Student: The starting design is a 78-residue minibinder against a YCII-related domain-containing protein from Duganella guangzhouensis. How does it sit on its target?

Starting design: MSEIEEKLREMEEKLKDDPELSEILRYLVSDVKALLRQVEEAEDSGDYEAAEKLYRKAKYFLEGTAESLYEILEERRQ

Target: MTRVTFLARRSVMPTTKYVLFYKPDPAAFPKAGALFPSHVAHFSAFREQGRLISFGAFADLVGHGSMGIFPSKADAEEFVKNDPFVKEGIVATHEIREWTDSVG

Structure prediction before any mutation:
Amino acid sequence: MTRVTFLARRSVMPTTKYVLFYKPDPAAFPKAGALFPSHVAHFSAFREQGRLISFGAFADLVGHGSMGIFPSKADAEEFVKNDPFVKEGIVATHEIREWTDSVG
Amino acid sequence: MSEIEEKLREMEEKLKDDPELSEILRYLVSDVKALLRQVEEAEDSGDYEAAEKLYRKAKYFLEGTAESLYEILEERRQ
Repeated sequence: MTRVTFLARRSVMPTTKYVLFYKPDPAAFPKAGALFPSHVAHFSAFREQGRLISFGAFADLVGHGSMGIFPSKADAEEFVKNDPFVKEGIVATHEIREWTDSVG
Repeated sequence: MSEIEEKLREMEEKLKDDPELSEILRYLVSDVKALLRQVEEAEDSGDYEAAEKLYRKAKYFLEGTAESLYEILEERRQ
């Protein structure tokens, strides 16, 4: 048993991430389907460019909405600005929170 | 089985040869399943009005996405 084995593991380097929370407008679901392909294209393009780390919906989609994790605040802000779901009112409110990713 | 599940199966078959549209469908399936789970929870609690509203939301979301995906598919085949 050695203490060095645990310390010699590649150390976890905390990083700063930015978490975007979307809350949907419940009345907007009739419109959401038509816009869904463009919403997917939007987050897929951001991911391919390295500007989005993760994106998905909560299990309680109506009550809790969805979230995304971004490497910078600027990326999160630009994502919101150009998201068809925001522009067309599918998303009622959004919030961006700075988040320390303790595991890298 | 259910109307929504039958529609999703139909969409999977129709889009199977287009990788991009199939990927969009996988995201749709995940969201629709989340909505259907909320329907079940409302039914289990006896809140049948809430369950009906959630089911309609799932149906509208699914049908609107299907229409959009099929339009894209038809455009690619012209």

Tutor: It uses its second and third helices. The binder's I24, Y27, L28, F61, T65, S68 and L69 cover a helical stretch of the target around G33, F36, P37 and V40. Its K57 and Y60 meet target F29 and P30, while its D31, L35 and Q38 face a patch at target D60 and L61. All structures and binding effects described here are computed, not measured.

Student: Could F61→R with T65→S cost the binder some of its grip?

Tutor: Yes, the predicted grip loosens sharply. In helix 3, binder F61 lies against target A32, G33 and F36, whereas arginine reaches only A32. Serine keeps threonine's hydrogen bonds to target G33 but loses its packing on F36 and P37. Both substitutions uncover nonpolar surface, so either could be responsible.

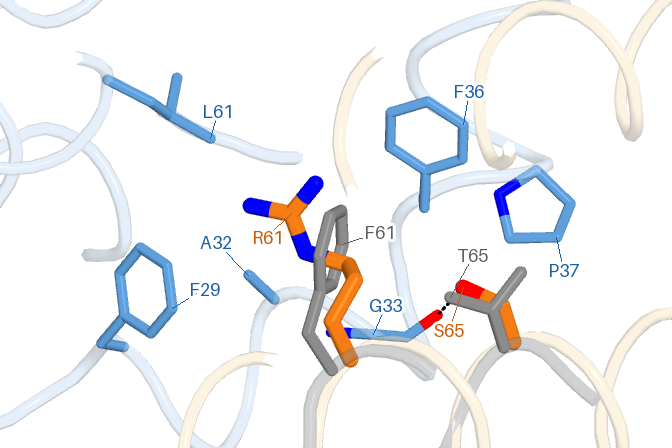
Binder T65→S and F61→R near target A32, G33, F36 and P37, with old side chains gray, new ones orange and target residues blue. In every panel, a dashed line is a polar contact in that particular model; the discussion ignores those that don't recur across predictions.

Student: Up, down, or flat: how does I24→L with L35→R affect binding?

Tutor: Far down, by prediction. In the baseline's helix 2, I24 touches target F36, P37 and V40, and L35 touches target L61. The mutant cannot be placed reliably, so there are no new contacts to compare. A charge facing leucine may be unfavorable, but reshaping position 24 could matter too.

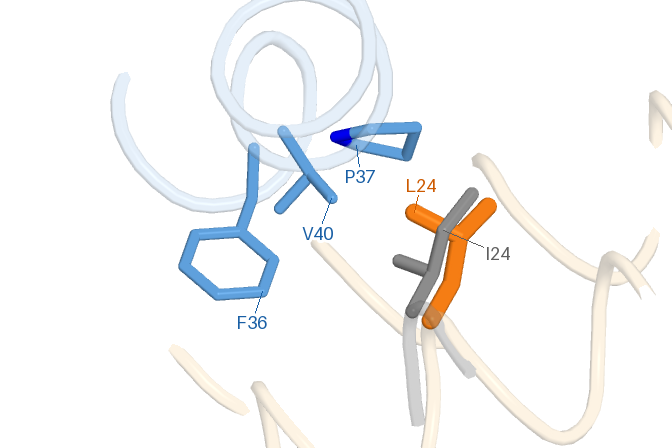
Binder I24→L beside target F36, P37 and V40.

Student: How does L35→I with F61→Q compare with the baseline?

Tutor: It probably underperforms. Isoleucine preserves the contact with target L61, but glutamine only grazes target G33 and F36. Trading a broad aromatic face for a polar amide seems the likelier cause.

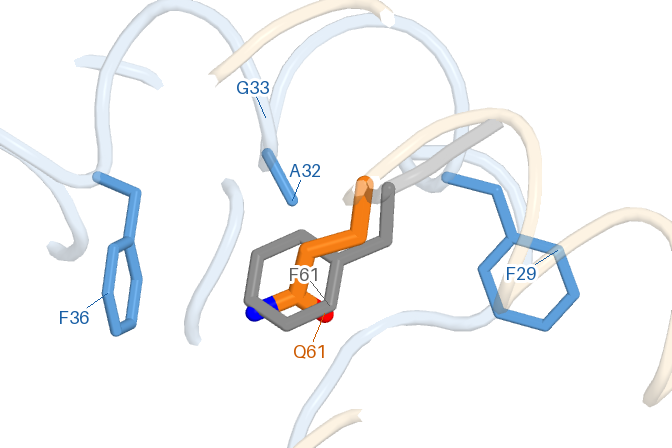
Binder F61→Q among target F29, A32, G33 and F36.

Student: What happens to binding with L35→M and F61→S?

Tutor: It likely drops a long way, and no dependable bound arrangement emerges. Serine is presumably too small and polar to replace the ring over target A32, G33 and F36, although this pair cannot separate its effect from methionine's.

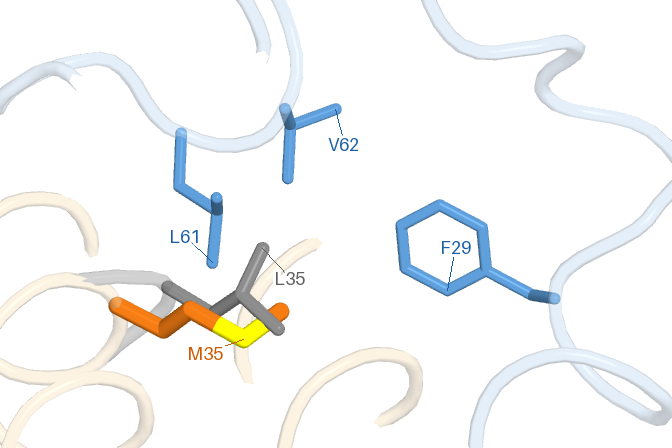
Binder L35→M near target F29, L61 and V62.

Student: Could K57→Q with S68→L weaken the binder's hold?

Tutor: Yes, the modelled hold is much weaker. Both sit in helix 3. Glutamine keeps lysine's contact with target F29 but not P26. Leucine still touches target P37, yet gives up serine's packing and hydrogen bond at target A34. The bond between the backbones of binder T65 and target G33 also goes, so the helix may sit differently.

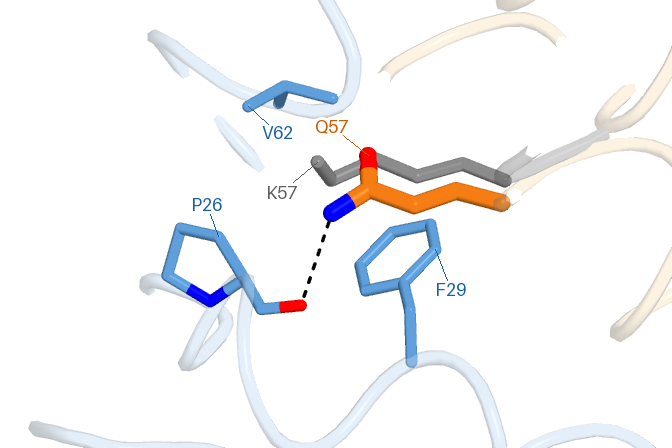
Binder K57→Q near target P26, F29 and V62.

Student: Is binding up, down, or flat with L35→M and S68→K?

Tutor: Up, in the prediction, and this mutant becomes the baseline. Long, flexible methionine reaches target F29 as well as L61, while lysine rests on target A34 and P37 without serine's hydrogen bond. Binder F61 also gains target F29, and binder A34 and Q38 meet target A59. Wider packing seems to outweigh the hydrogen bonds lost here and at binder Q38 and T65, though neither substitution can take sole credit.

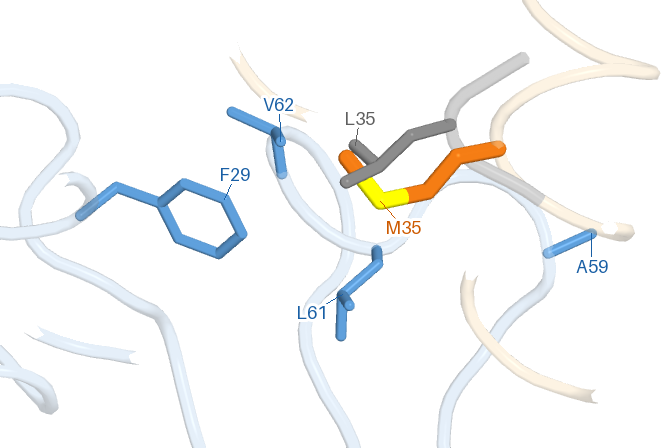
Binder L35→M among target F29, A59, L61 and V62.

Student: Evaluate M1→S with K57→I against that baseline.

Tutor: It probably matches it, so neither is kept. Binder position 1 has no lasting target contact either way. Isoleucine touches target F29 and V62, as lysine now does. Elsewhere, binder I72 gains target P37, while binder T65 loses it and M35 loses target F29.

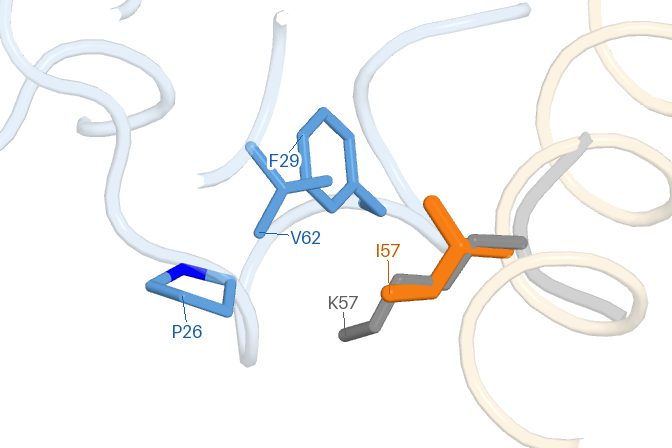
Binder K57→I beside target P26, F29 and V62.

Student: What happens to binding in the I24→L, F61→V mutant?

Tutor: It likely falls steeply, with no trustworthy placement on the target. The baseline's F61 spans target F29, A32, G33 and F36, which short, branched valine probably cannot do despite being hydrophobic. Leucine at 24 may share the blame.

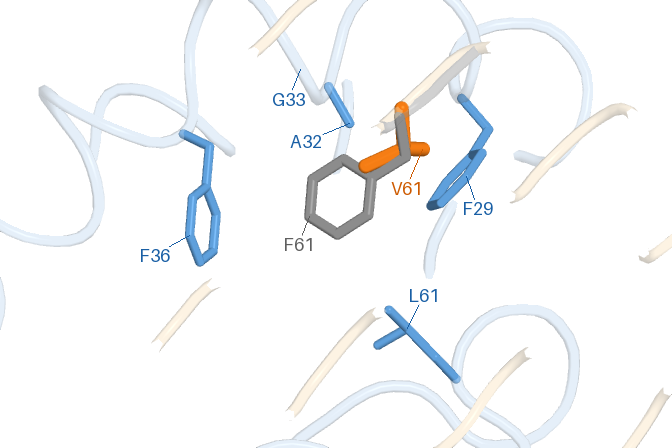
Binder F61→V, overlaid on the baseline's pose, near target F29, A32, G33, F36 and L61.

Student: Could Y27→W with L69→F cost some grip?

Tutor: Yes, a great deal of the predicted grip. In the baseline, Y27 lies on target F36, V40 and F43, and L69 on target P37. Both replacements are bulkier and might crowd the interface, but the mutant's position is too uncertain to show that.

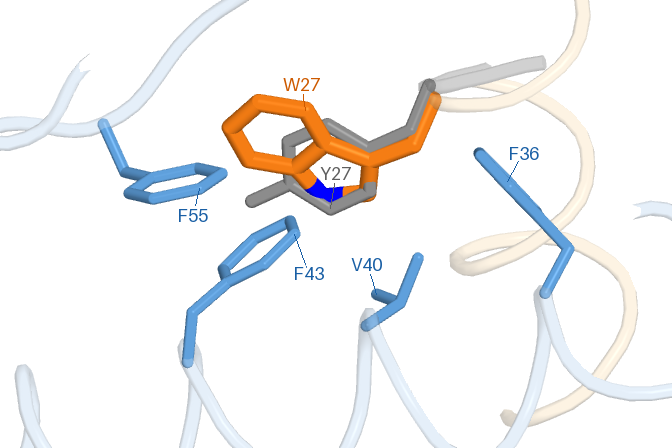
Binder Y27→W near target F36, V40, F43 and F55.

Student: Up, down, or flat for Y27→I with K57→L?

Tutor: Predicted binding goes up, and both substitutions join the baseline. Isoleucine meets the same target F36, V40 and F43 as tyrosine, with a smaller, wholly nonpolar side chain. Leucine keeps target F29 and V62, adds P30, and removes a charge from that hydrophobic patch. Either could supply the gain.

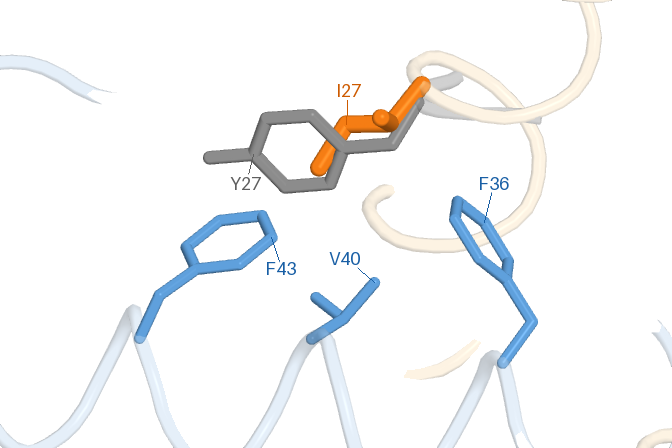
Binder Y27→I beside target F36, V40 and F43.

Student: How does I27→M with L28→I measure up to the baseline?

Tutor: It probably falls short. Methionine retains target F36, V40 and F43, and isoleucine at 28 engages F36 more fully than leucine does. However, binder T65 loses its packing on target F36 and P37, suggesting that reshaping helix 2 unsettles its neighbor.

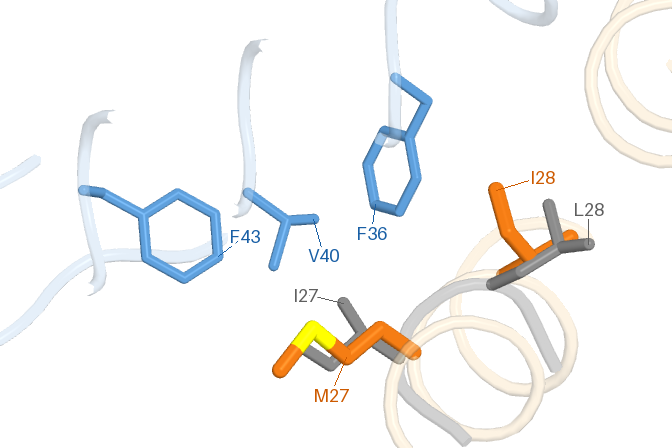
Binder I27→M and L28→I near target F36, V40 and F43.

Student: What becomes of binding with Q38→E and F61→Y?

Tutor: It likely stays put, and the baseline stands. Tyrosine covers the same target F29, A32, G33, F36 and L61 as phenylalanine, which fits a preference for an aromatic ring. Glutamate keeps glutamine's contacts with target A59 and D60 but brings two negative charges together. Binder L54 settles against target V62, so small effects may cancel.

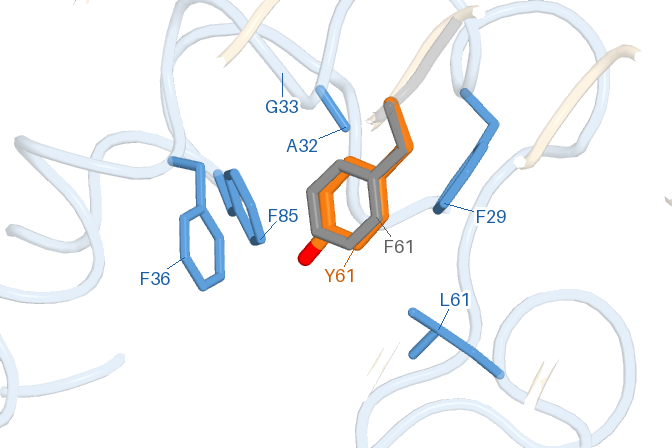
Binder F61→Y among target F29, A32, G33, F36 and L61.

Student: Could D31→N with L69→V loosen the grip?

Tutor: No, the computed grip stays about as before, and neither is carried forward. Binder position 31 only brushes target F36 and A57, charged or neutral. The shorter valine draws back from target P37, apparently at little cost.

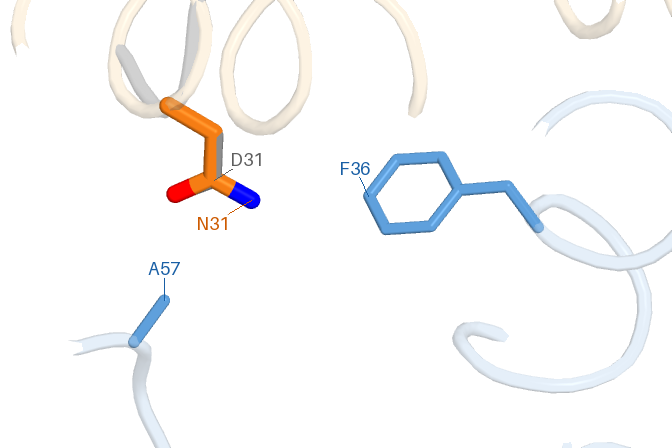
Binder D31→N near target F36 and A57.

Student: Does I27→Q with T65→V send binding up, down, or leave it flat?

Tutor: Down, by a large predicted margin. Glutamine still reaches target F36, V40 and F43, but sets a polar amide against them. Valine resembles threonine in shape yet lacks its hydroxyl, and both the hydrogen bond to target G33 and the contact with P37 vanish. Binder M35 and L57 lose packing too. Either polarity mismatch could contribute.

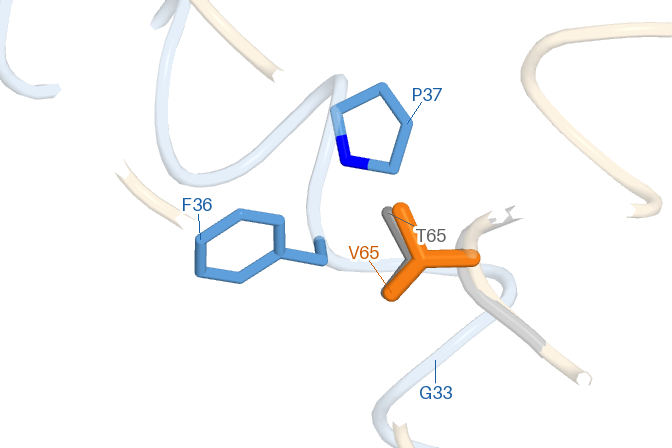
Binder T65→V beside target G33, F36 and P37.

Student: Evaluate Q38→E with L54→F against the baseline.

Tutor: It probably underperforms. Phenylalanine in helix 3 rests on target V62, which leucine only skims. Glutamate gains hydrogen bonds to the backbone of target L61, V62 and G63, but sits near the like-charged D60. Meanwhile binder L57, F61 and T65 lose target P30, F29 and P37, respectively. Since Q38→E is tolerated alongside F61→Y, the added bulk may be disturbing the central packing.

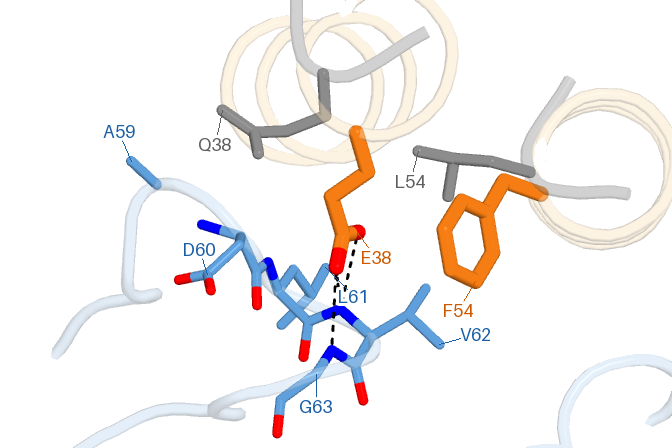
Binder Q38→E and L54→F near target A59, D60, L61, V62 and G63.

Student: What happens to binding with I27→S and L69→I?

Tutor: It likely goes down. Serine keeps target F36 but loses V40 and F43, isoleucine at 69 scarcely reaches target P37, and binder I24 loses target F36. A new hydrogen bond from binder E23 to target S44 apparently cannot make up for the thinner nonpolar cover.

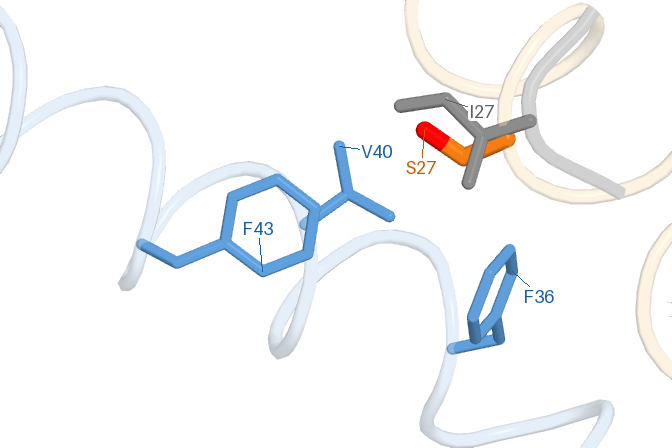
Binder I27→S beside target F36, V40 and F43.

Student: Which design comes out best overall?

Tutor: The one carrying Y27→I, L35→M, K57→L and S68→K. It is predicted to bind far better than the start, with a confidently modelled interface.

Final design: MSEIEEKLREMEEKLKDDPELSEILRILVSDVKAMLRQVEEAEDSGDYEAAEKLYRLAKYFLEGTAEKLYEILEERRQ

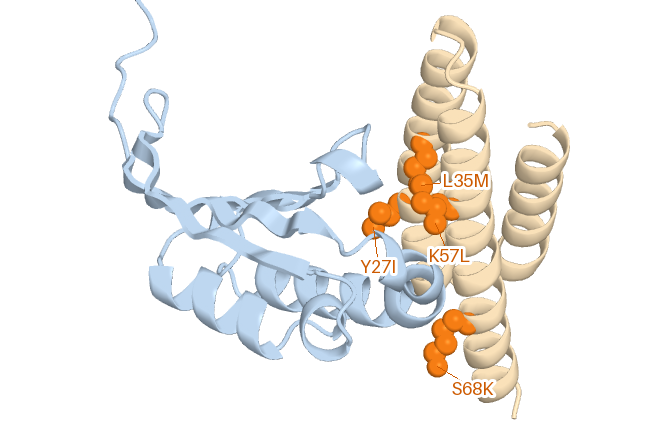
The whole final complex, with the target pale blue, the binder pale orange and side chains that differ from the start as orange spheres.

Student: So what does this target want from a binder?

Tutor: The predictions favor broad, well-fitted nonpolar packing, though substitutions come in pairs, so each position's role is an inference. At the center, they favor an aromatic ring at binder position 61, phenylalanine or tyrosine, over target F29, A32, G33 and F36. Beside it, threonine at 65 offers both packing and a hydrogen bond to the backbone of target G33.

On one flank, they favor isoleucines at binder 24 and 27 to cover target F36, V40 and their neighbors. On the other, methionine at 35 and leucine at 57 link target F29 to L61 and V62. Lysine at binder 68 fits along target A34 and P37, while positions 31 and 69 tolerate asparagine and valine.

They disfavor mutants that remove the ring at binder 61, put serine or glutamine at 27, replace T65 with serine or valine, or enlarge 27 and 69 together. Extra hydrogen bonds at the rim are not expected to help when central packing is lost.